Client: The target is the bacterial UPF0235 protein ENN18_04620: MFLQPSTDGVLLRVYVQPKASREGIAGYHGDALKIRLKAPPVEGEANAACIRFLASLFGLPQTNLSIKTGHKSRLKLIEMEGVSIEEIRKVIVAQPALSS

The starting binder is a nanobody, numbered sequentially along its chain: QVQLQESGGGSVQAGGSLKLSCAASGRTDDIYLMGWFRQAPGQDREFVATITRYLAARYADSVKGRFTISRDNAKNTGYLQMNSLKPEDTAVYYCAATSGIYSRRSEDYDYWGQGTQVTVSS

Here is the predicted structure of the unmutated complex.
């Protein structure tokens, strides 16, 4: 399950595809939400782009998001504070890329 | 340059409902947030709700559960459904938009409508 509750928020498992022409949700990769990022596959740049994109996607300050695991991996566990699992789920199901 | 035009304001009895609309025109491609603020006489402009282009909605605590913000990106139009209205909701409601990052602060919104009056009588 790519979405789990945590003590103060929500844990989101993502699979990052770098060097994309546009940023967005690209479906699923196993148990993870697949996201495309423009950033190159360089740890600091990819991680920063991941946080920026997810914050923009869910309408949160970037400081509410952190990478829990996977700093050096395409598969990352993201912790998001100040938001409920239901709020996150509503946004995810509204994305056109996930309609099939 | 973006232009915003509100509609749907009016007078209702307490407990009633109204739906506000905000039509955006001009260079609308980059609008990230469409939001609503309100201002009662003698008070500062207050955040009500905002919605991202990805349809993530955020609300002020005072309206959560009663108001629903939505957005039709194809029509460049935002909406505020206001249910269970109270006299305390009486204010001029402003549509606002920005291409910037997420914010609830009025200072971070670049474009503003003229406002539409909402009056809730007891």
């Amino acid at each position: 399950m790519f979405l789990q509750p945590s003590t103060d928020g929500v844990l989101l498992r993502v699979y990052v595809q770098p060097k994309a022409s546009r940023e967005g949700i690209a479906g699923y990769h196993g148990d993870a939400l697949k996201i495309r990022l423009k950033a190159p596959p360089v740890e600091g740049e990819a991680n920063a782009a991941c946080i920026r994109f997810l914050a923009s996607l869910f309408g949160l300050p970037q400081t509410n998001l952190s990478i829990k695991t996977g700093h050096k991996s395409r598969l990352k566990l993201i912790e998001m504070e100040g938001v409920s699992i239901e709020e996150i789920r509503k946004v995810i199901v509204a994305q056109p890329a996930l309609s099939s | 340059q973006v232009q915003l035009q509100e509609s749907g304001g009016g007078s209702v009895q307490a407990g009633g409902s109204l739906k506000l609309s905000c039509a955006a025109s001009g260079r609308t491609d980059d609008i990230y947030l469409m939001g609503w603020f309100r201002q009662a006489p003698g008070q500062d402009r207050e955040f009500v709700a905002t919605i991202t282009r990805y349809l993530a909605a955020r609300y002020a605590d005072s309206v959560k559960g009663r108001f629903t913000i939505s957005r039709d990106n194809a029509k460049n139009t935002g909406y505020l459904q206001m249910n269970s209205l109270k006299p305390e909701d009486t204010a001029v409601y402003y549509c606002a938009a920005t291409s910037g990052i997420y914010s609830r602060r009025s200072e971070d919104y670049d474009y503003w409508g003229q406002g539409t009056q909402v009056t809730v009588s007891s």

Consultant: Every structure we discuss, and every gain, loss or tie, is computed rather than measured.

Client: In the first trial, is the binder's Leu55 to Trp predicted to improve on the start?

Consultant: Yes, an improvement. In CDR2, Leu55 only grazes the target's Val91 and Ala94, whereas Trp55 rests against Ala94 and Pro96. Its broad ring probably covers a nonpolar patch that leucine hardly reaches. This design becomes the reference, our best so far and the base for further edits.

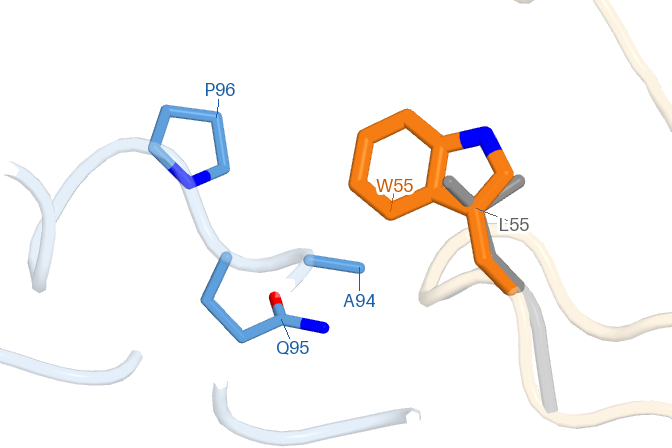
Leu55 to Trp, with the old side chain gray, the new one orange, and the target's Ala94, Gln95 and Pro96 blue. These views use one predicted model apiece and draw its polar contacts as dashes; the description keeps to bonds found in a majority of the models.

Client: Is it true that Tyr102 to Phe leaves predicted binding unaffected?

Consultant: Yes, essentially unaffected. This CDR3 tyrosine lies against the target's Gly59, Leu60 and Pro61, and phenylalanine keeps the first two contacts. The hydroxyl and the Pro61 contact therefore seem dispensable. The reference keeps Tyr102.

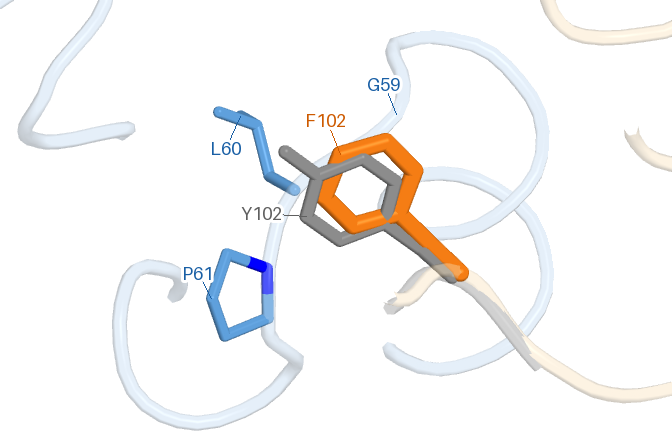
Tyr102 to Phe beside the target's Gly59, Leu60 and Pro61.

Client: Is Trp55 to Lys a gain-of-affinity edit?

Consultant: No, predicted affinity falls sharply. Tryptophan covers the target's Ala94 and Pro96, while the lysine variant has no reliable bound arrangement. A flexible, charged chain is probably a poor substitute on that nonpolar surface, and Trp55 stays.

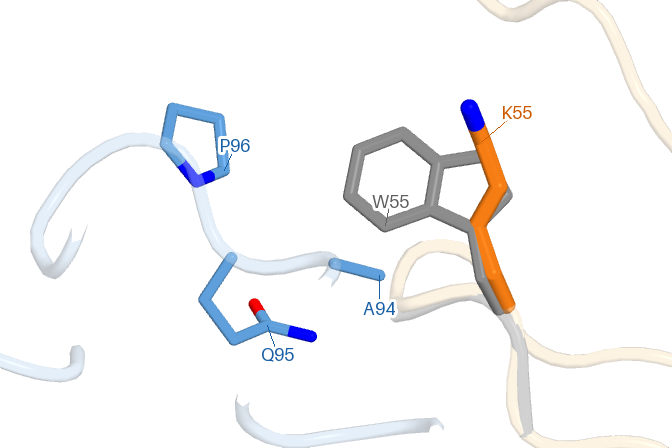
Trp55 to Lys near the target's Ala94, Gln95 and Pro96.

Client: Does Tyr102 to Arg make the binder less effective?

Consultant: Yes, far less effective in the prediction. The ring lying along the target's Gly59 to Pro61 is gone, and the binder cannot be placed with confidence. Since phenylalanine is tolerated, arginine's charge or length is a likelier cause than the missing hydroxyl.

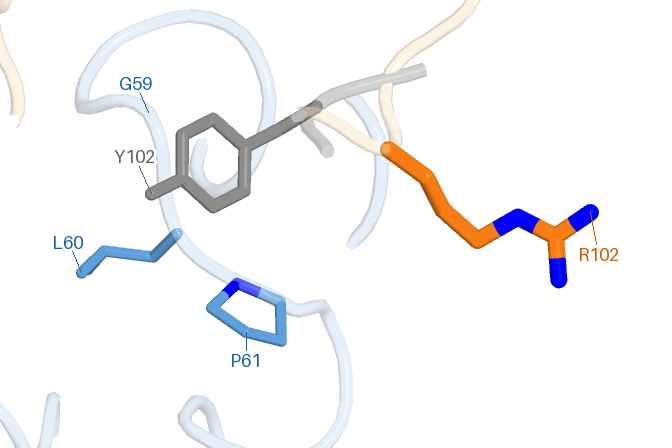
Tyr102 to Arg beside the target's Gly59, Leu60 and Pro61.

Client: Say we combine Thr52 to Leu with Tyr54 to His. Gain, loss or no real change?

Consultant: A large predicted loss. In the reference's CDR2, Thr52 brushes the target's Ser56, Leu57 and Gly59. The binder's Tyr54 nestles against the target's Phe53, Ser56, Leu57 and Gln95, with a backbone hydrogen bond to Gln95. The variant gives no trustworthy complex, and this trial cannot divide the blame.

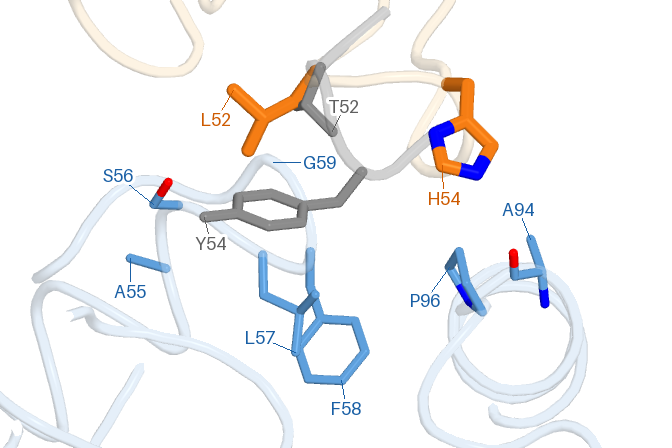
Thr52 to Leu and Tyr54 to His, with the target's Ala55 to Gly59, Ala94 and Pro96.

Client: Is Arg58 to Pro predicted to improve on the reference?

Consultant: No, a big step backward. Arg58, in CDR2, donates hydrogen bonds to the target's backbone at Phe58 and Gly59 and forms a salt bridge with its Glu87. Proline can do neither and may also distort the binder's backbone. Where this variant sits is uncertain.

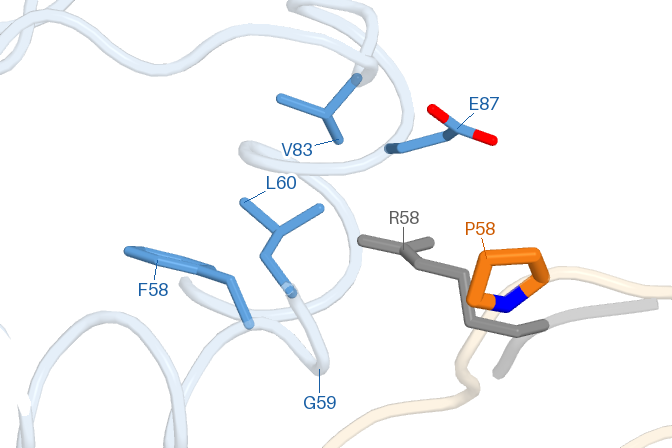
Arg58 to Pro near the target's Phe58, Gly59 and Glu87.

Client: Would Tyr54 to Val leave binding unaffected?

Consultant: No, predicted binding drops steeply, with no convincing fit to the target. Valine is nonpolar but short, so it probably cannot span the target's Phe53, Leu57 and Gln95 as the ring does.

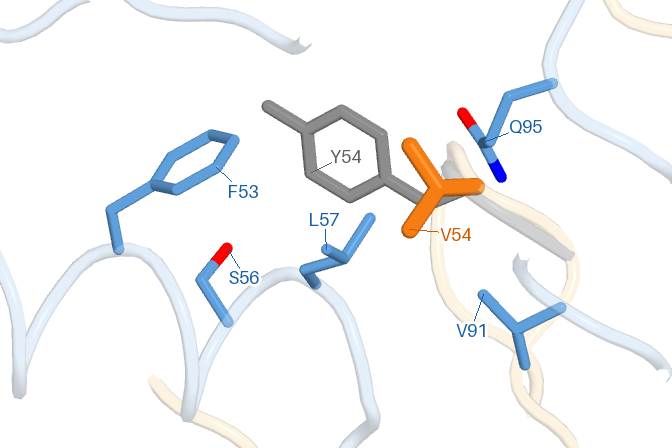
Tyr54 to Val among the target's Phe53, Ser56, Leu57 and Gln95.

Client: Does Arg58 to Val raise affinity?

Consultant: No, it greatly reduces predicted affinity, and the new contacts are unresolved. Valine is gentler on a backbone than proline, yet it too fares badly. That points to the loss they share: arginine's polar links to the target's Phe58, Gly59 and Glu87.

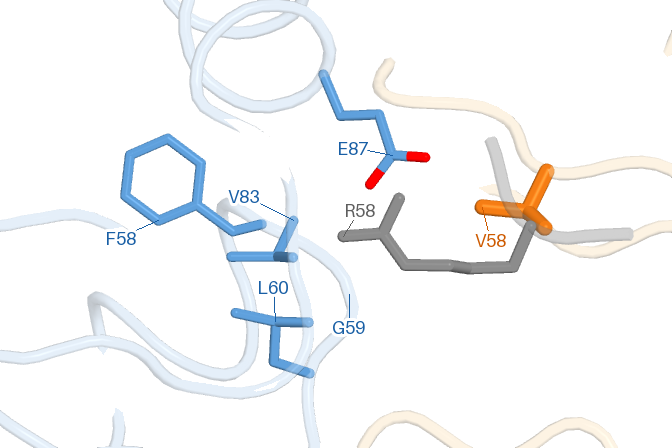
Arg58 to Val near the target's Phe58, Gly59 and Glu87.

Client: Do Tyr54 to Gly and Arg58 to Glu together make the binder less effective?

Consultant: Yes, predicted binding is much weaker, and no clear docking emerges. Glycine removes the ring's packing, while glutamate puts a negative charge where arginine pairs with the target's Glu87, possibly repelling it. Either edit could be enough.

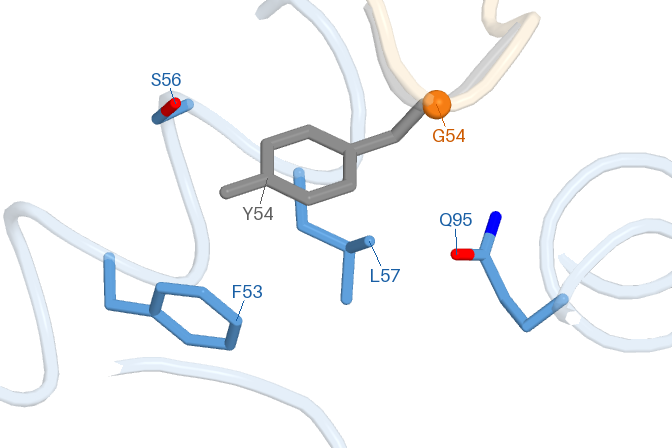
Tyr54 to Gly among the target's Phe53, Ser56, Leu57 and Gln95.

Client: Suppose we change Tyr54 to Lys. Gain, loss or no real change?

Consultant: A heavy predicted loss, leaving the binder's position in doubt. Lysine has more reach than valine, but presumably needs a flat face to match tyrosine against the target's Phe53 and Leu57, where its charge may also be unwelcome.

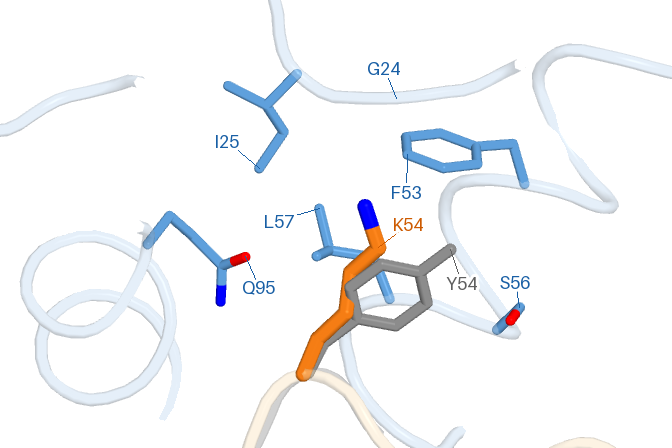
Tyr54 to Lys with the target's Ile25, Phe53, Leu57 and Gln95.

Client: Is Tyr54 to His, on its own, a predicted improvement?

Consultant: No, a long step backward, with no dependable complex. Histidine is aromatic, but perhaps too small and polar to replace tyrosine against the target's Phe53 and Leu57. This edit alone could account for the earlier loss alongside Thr52 to Leu, whose own effect remains unknown.

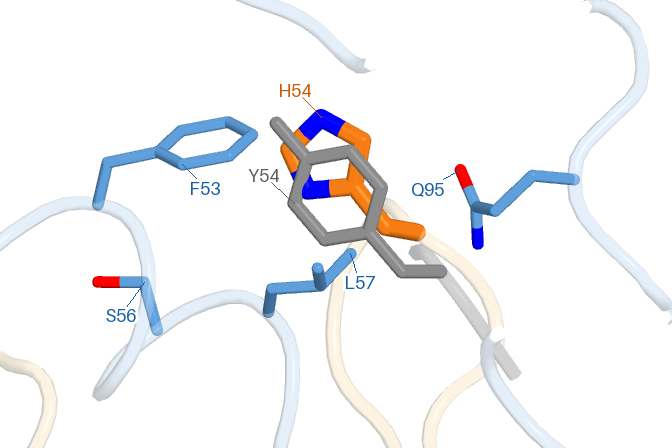
Tyr54 to His among the target's Phe53, Ser56, Leu57 and Gln95.

Client: Is it true that Ala56 to Leu makes no difference to binding?

Consultant: No, modelled binding drops a great deal. This CDR2 alanine sets its methyl group against the target's Phe58, and with leucine the binder finds no settled position. The likely reason is too little room for a larger side chain.

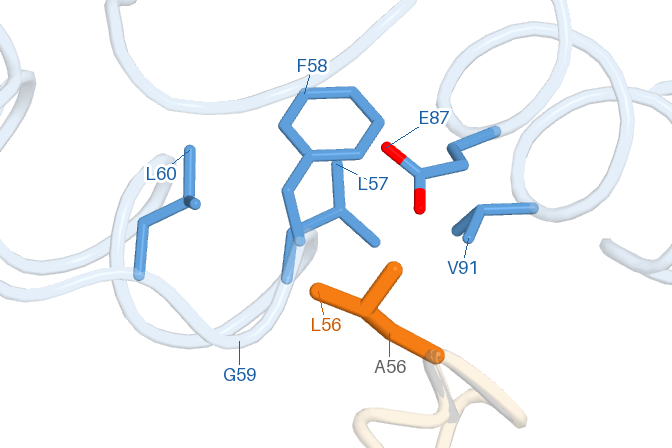
Ala56 to Leu near the target's Leu57, Phe58, Glu87 and Val91.

Client: Do Thr52 to Asn and Ile101 to Pro together gain affinity?

Consultant: Yes, predicted affinity improves, and both edits enter the reference. Where threonine only skims the surface, Asn52 hydrogen-bonds to the target's backbone at Ser56 and Leu57. An amide suits the end of a helix, where backbone carbonyls often lack partners. Meanwhile, the binder's Arg58 loses its bond to the target's Gly59, and Tyr102 loses touch with the target's Leu60 and Pro61.

Neither isoleucine nor proline at CDR3 position 101 contacts the target consistently, though proline could stiffen the loop. The new bonds are a plausible explanation, but neither edit can be credited alone.

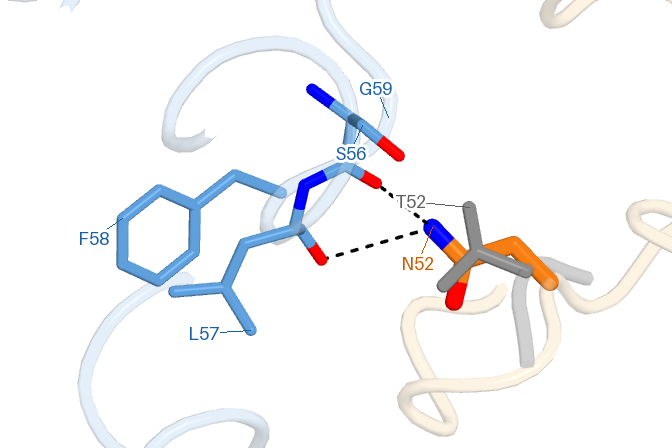
Thr52 to Asn beside the target's Ser56, Leu57, Phe58 and Gly59.

Client: Do Tyr32 to Gln and Asn52 to His make the binder less effective?

Consultant: Yes, much less effective by prediction. Tyr32, in CDR1, leans on the target's Ser56 and hydrogen-bonds to its backbone, which the binder's Asn52 also engages. Both replacements can form hydrogen bonds, but perhaps not with the necessary reach or angle. No credible complex emerges, and their effects cannot be separated.

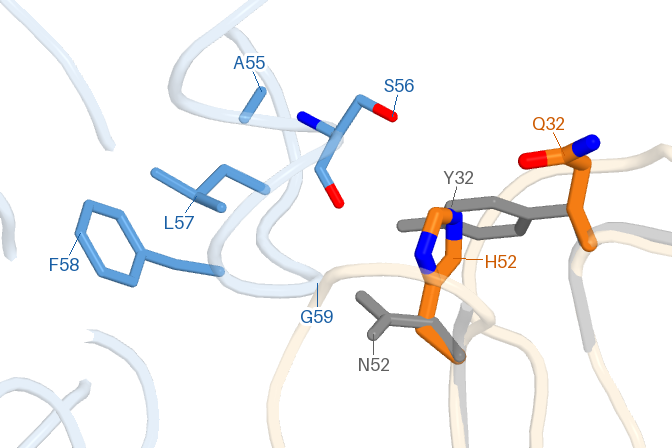
Tyr32 to Gln and Asn52 to His along the target's Ala55 to Gly59.

Client: Say we make just Tyr32 to Phe. Gain, loss or no real change?

Consultant: A large predicted loss, with the binder's placement uncertain. Only the hydroxyl is removed, which suggests that its hydrogen bond to the target's Ser56 backbone matters greatly. Contrast binder position 102, where the same edit makes little difference.

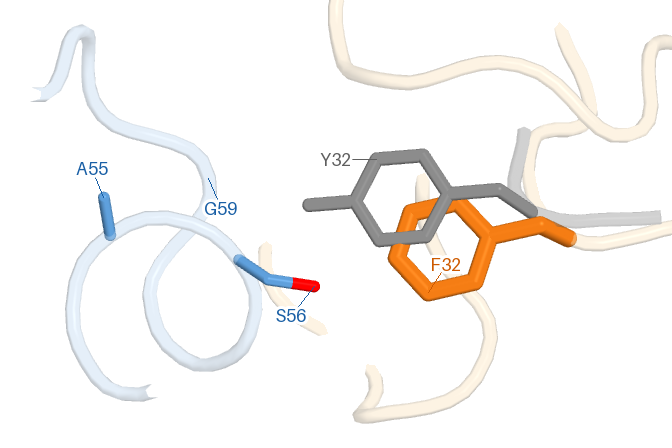
Tyr32 to Phe near the target's Ala55, Ser56 and Gly59.

Client: Is Tyr32 to Phe with Tyr102 to Arg predicted to beat the reference?

Consultant: No, it falls far behind and yields no reliable interface. It gives up the hydroxyl bonded to the target's Ser56 and the ring against its Gly59. Each edit is damaging alone in an earlier trial, and there is no sign that one rescues the other.

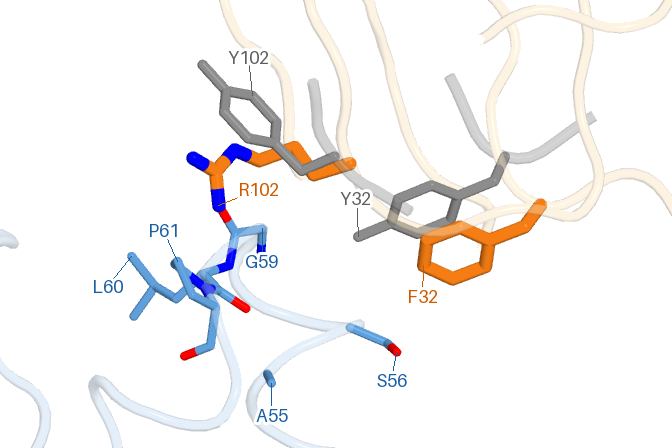
Tyr32 to Phe and Tyr102 to Arg, with the target's Ser56, Gly59, Leu60 and Pro61.

Client: Would Tyr54 to Arg leave binding as it is?

Consultant: No, expected binding falls severely. In this reference, tyrosine sits against the target's Ser56 and Leu57 and keeps its backbone bond to Gln95, while arginine's contacts cannot be established. Even a large side chain with a flat tip apparently cannot replace the uncharged ring.

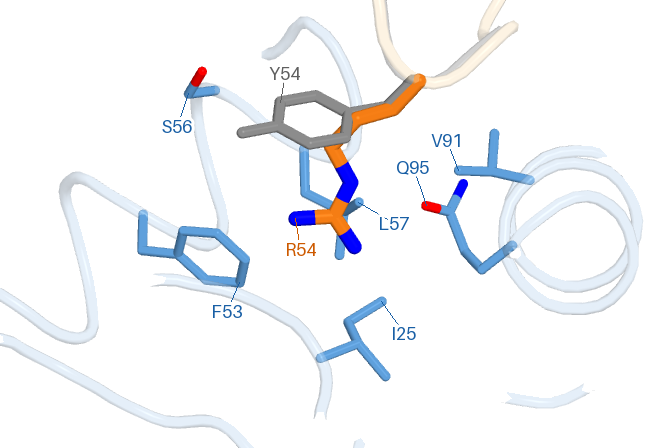
Tyr54 to Arg among the target's Phe53, Ser56, Leu57 and Gln95.

Client: Is Tyr102 to Thr a gain-of-affinity edit?

Consultant: Yes, computed affinity improves, and Thr102 joins the reference. Tyrosine by now rests only on the target's Gly59, and threonine keeps that contact. The binder's Arg58 also regains its hydrogen bond to the Gly59 backbone. The smaller side chain may let the binder settle better against this target loop.

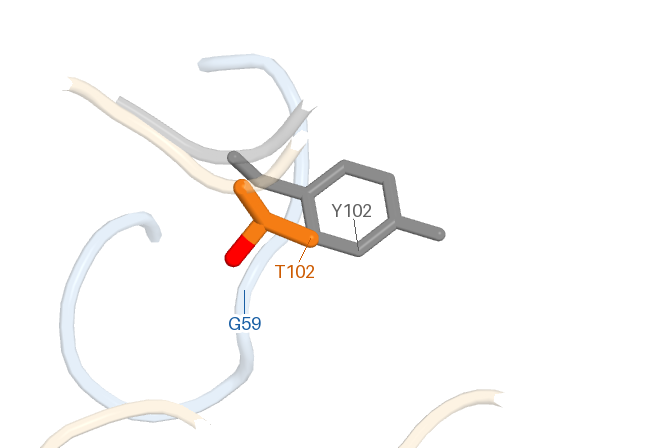
Tyr102 to Thr beside the target's Gly59.

Client: Which design is best overall?

Consultant: The one carrying Thr52 to Asn, Leu55 to Trp, Ile101 to Pro and Tyr102 to Thr. It is predicted to bind far better than the start, with a confidently modelled interface.

Its sequence is: QVQLQESGGGSVQAGGSLKLSCAASGRTDDIYLMGWFRQAPGQDREFVATINRYWAARYADSVKGRFTISRDNAKNTGYLQMNSLKPEDTAVYYCAATSGPTSRRSEDYDYWGQGTQVTVSS

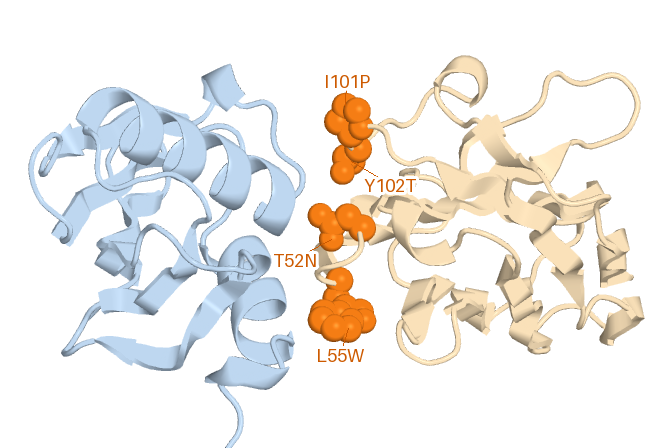
The whole final complex, with the target pale blue, the binder pale orange, and side chains that differ from the start as orange spheres.

Client: What does this target want from a binder?

Consultant: The predictions favor hydrogen bond donors facing the target's backbone from Ser56 to Gly59, where a helix runs into a loop. The binder supplies these with the Tyr32 hydroxyl, the Asn52 amide and Arg58, whose early salt bridge to the target's Glu87 is absent from the final interface.

They also favor two large rings on the binder: Tyr54 against the target's Phe53, Ser56 and Leu57, and Trp55 across its Ala94 to Pro96. Small side chains suit the remaining contacts, with binder Ala56 on target Phe58 and binder Thr102 on target Gly59.

In the binder, the predictions argue against positive charges at 54, 55 or 102, smaller side chains at 54, extra bulk at 56, removing the hydroxyl at 32, and replacing Arg58.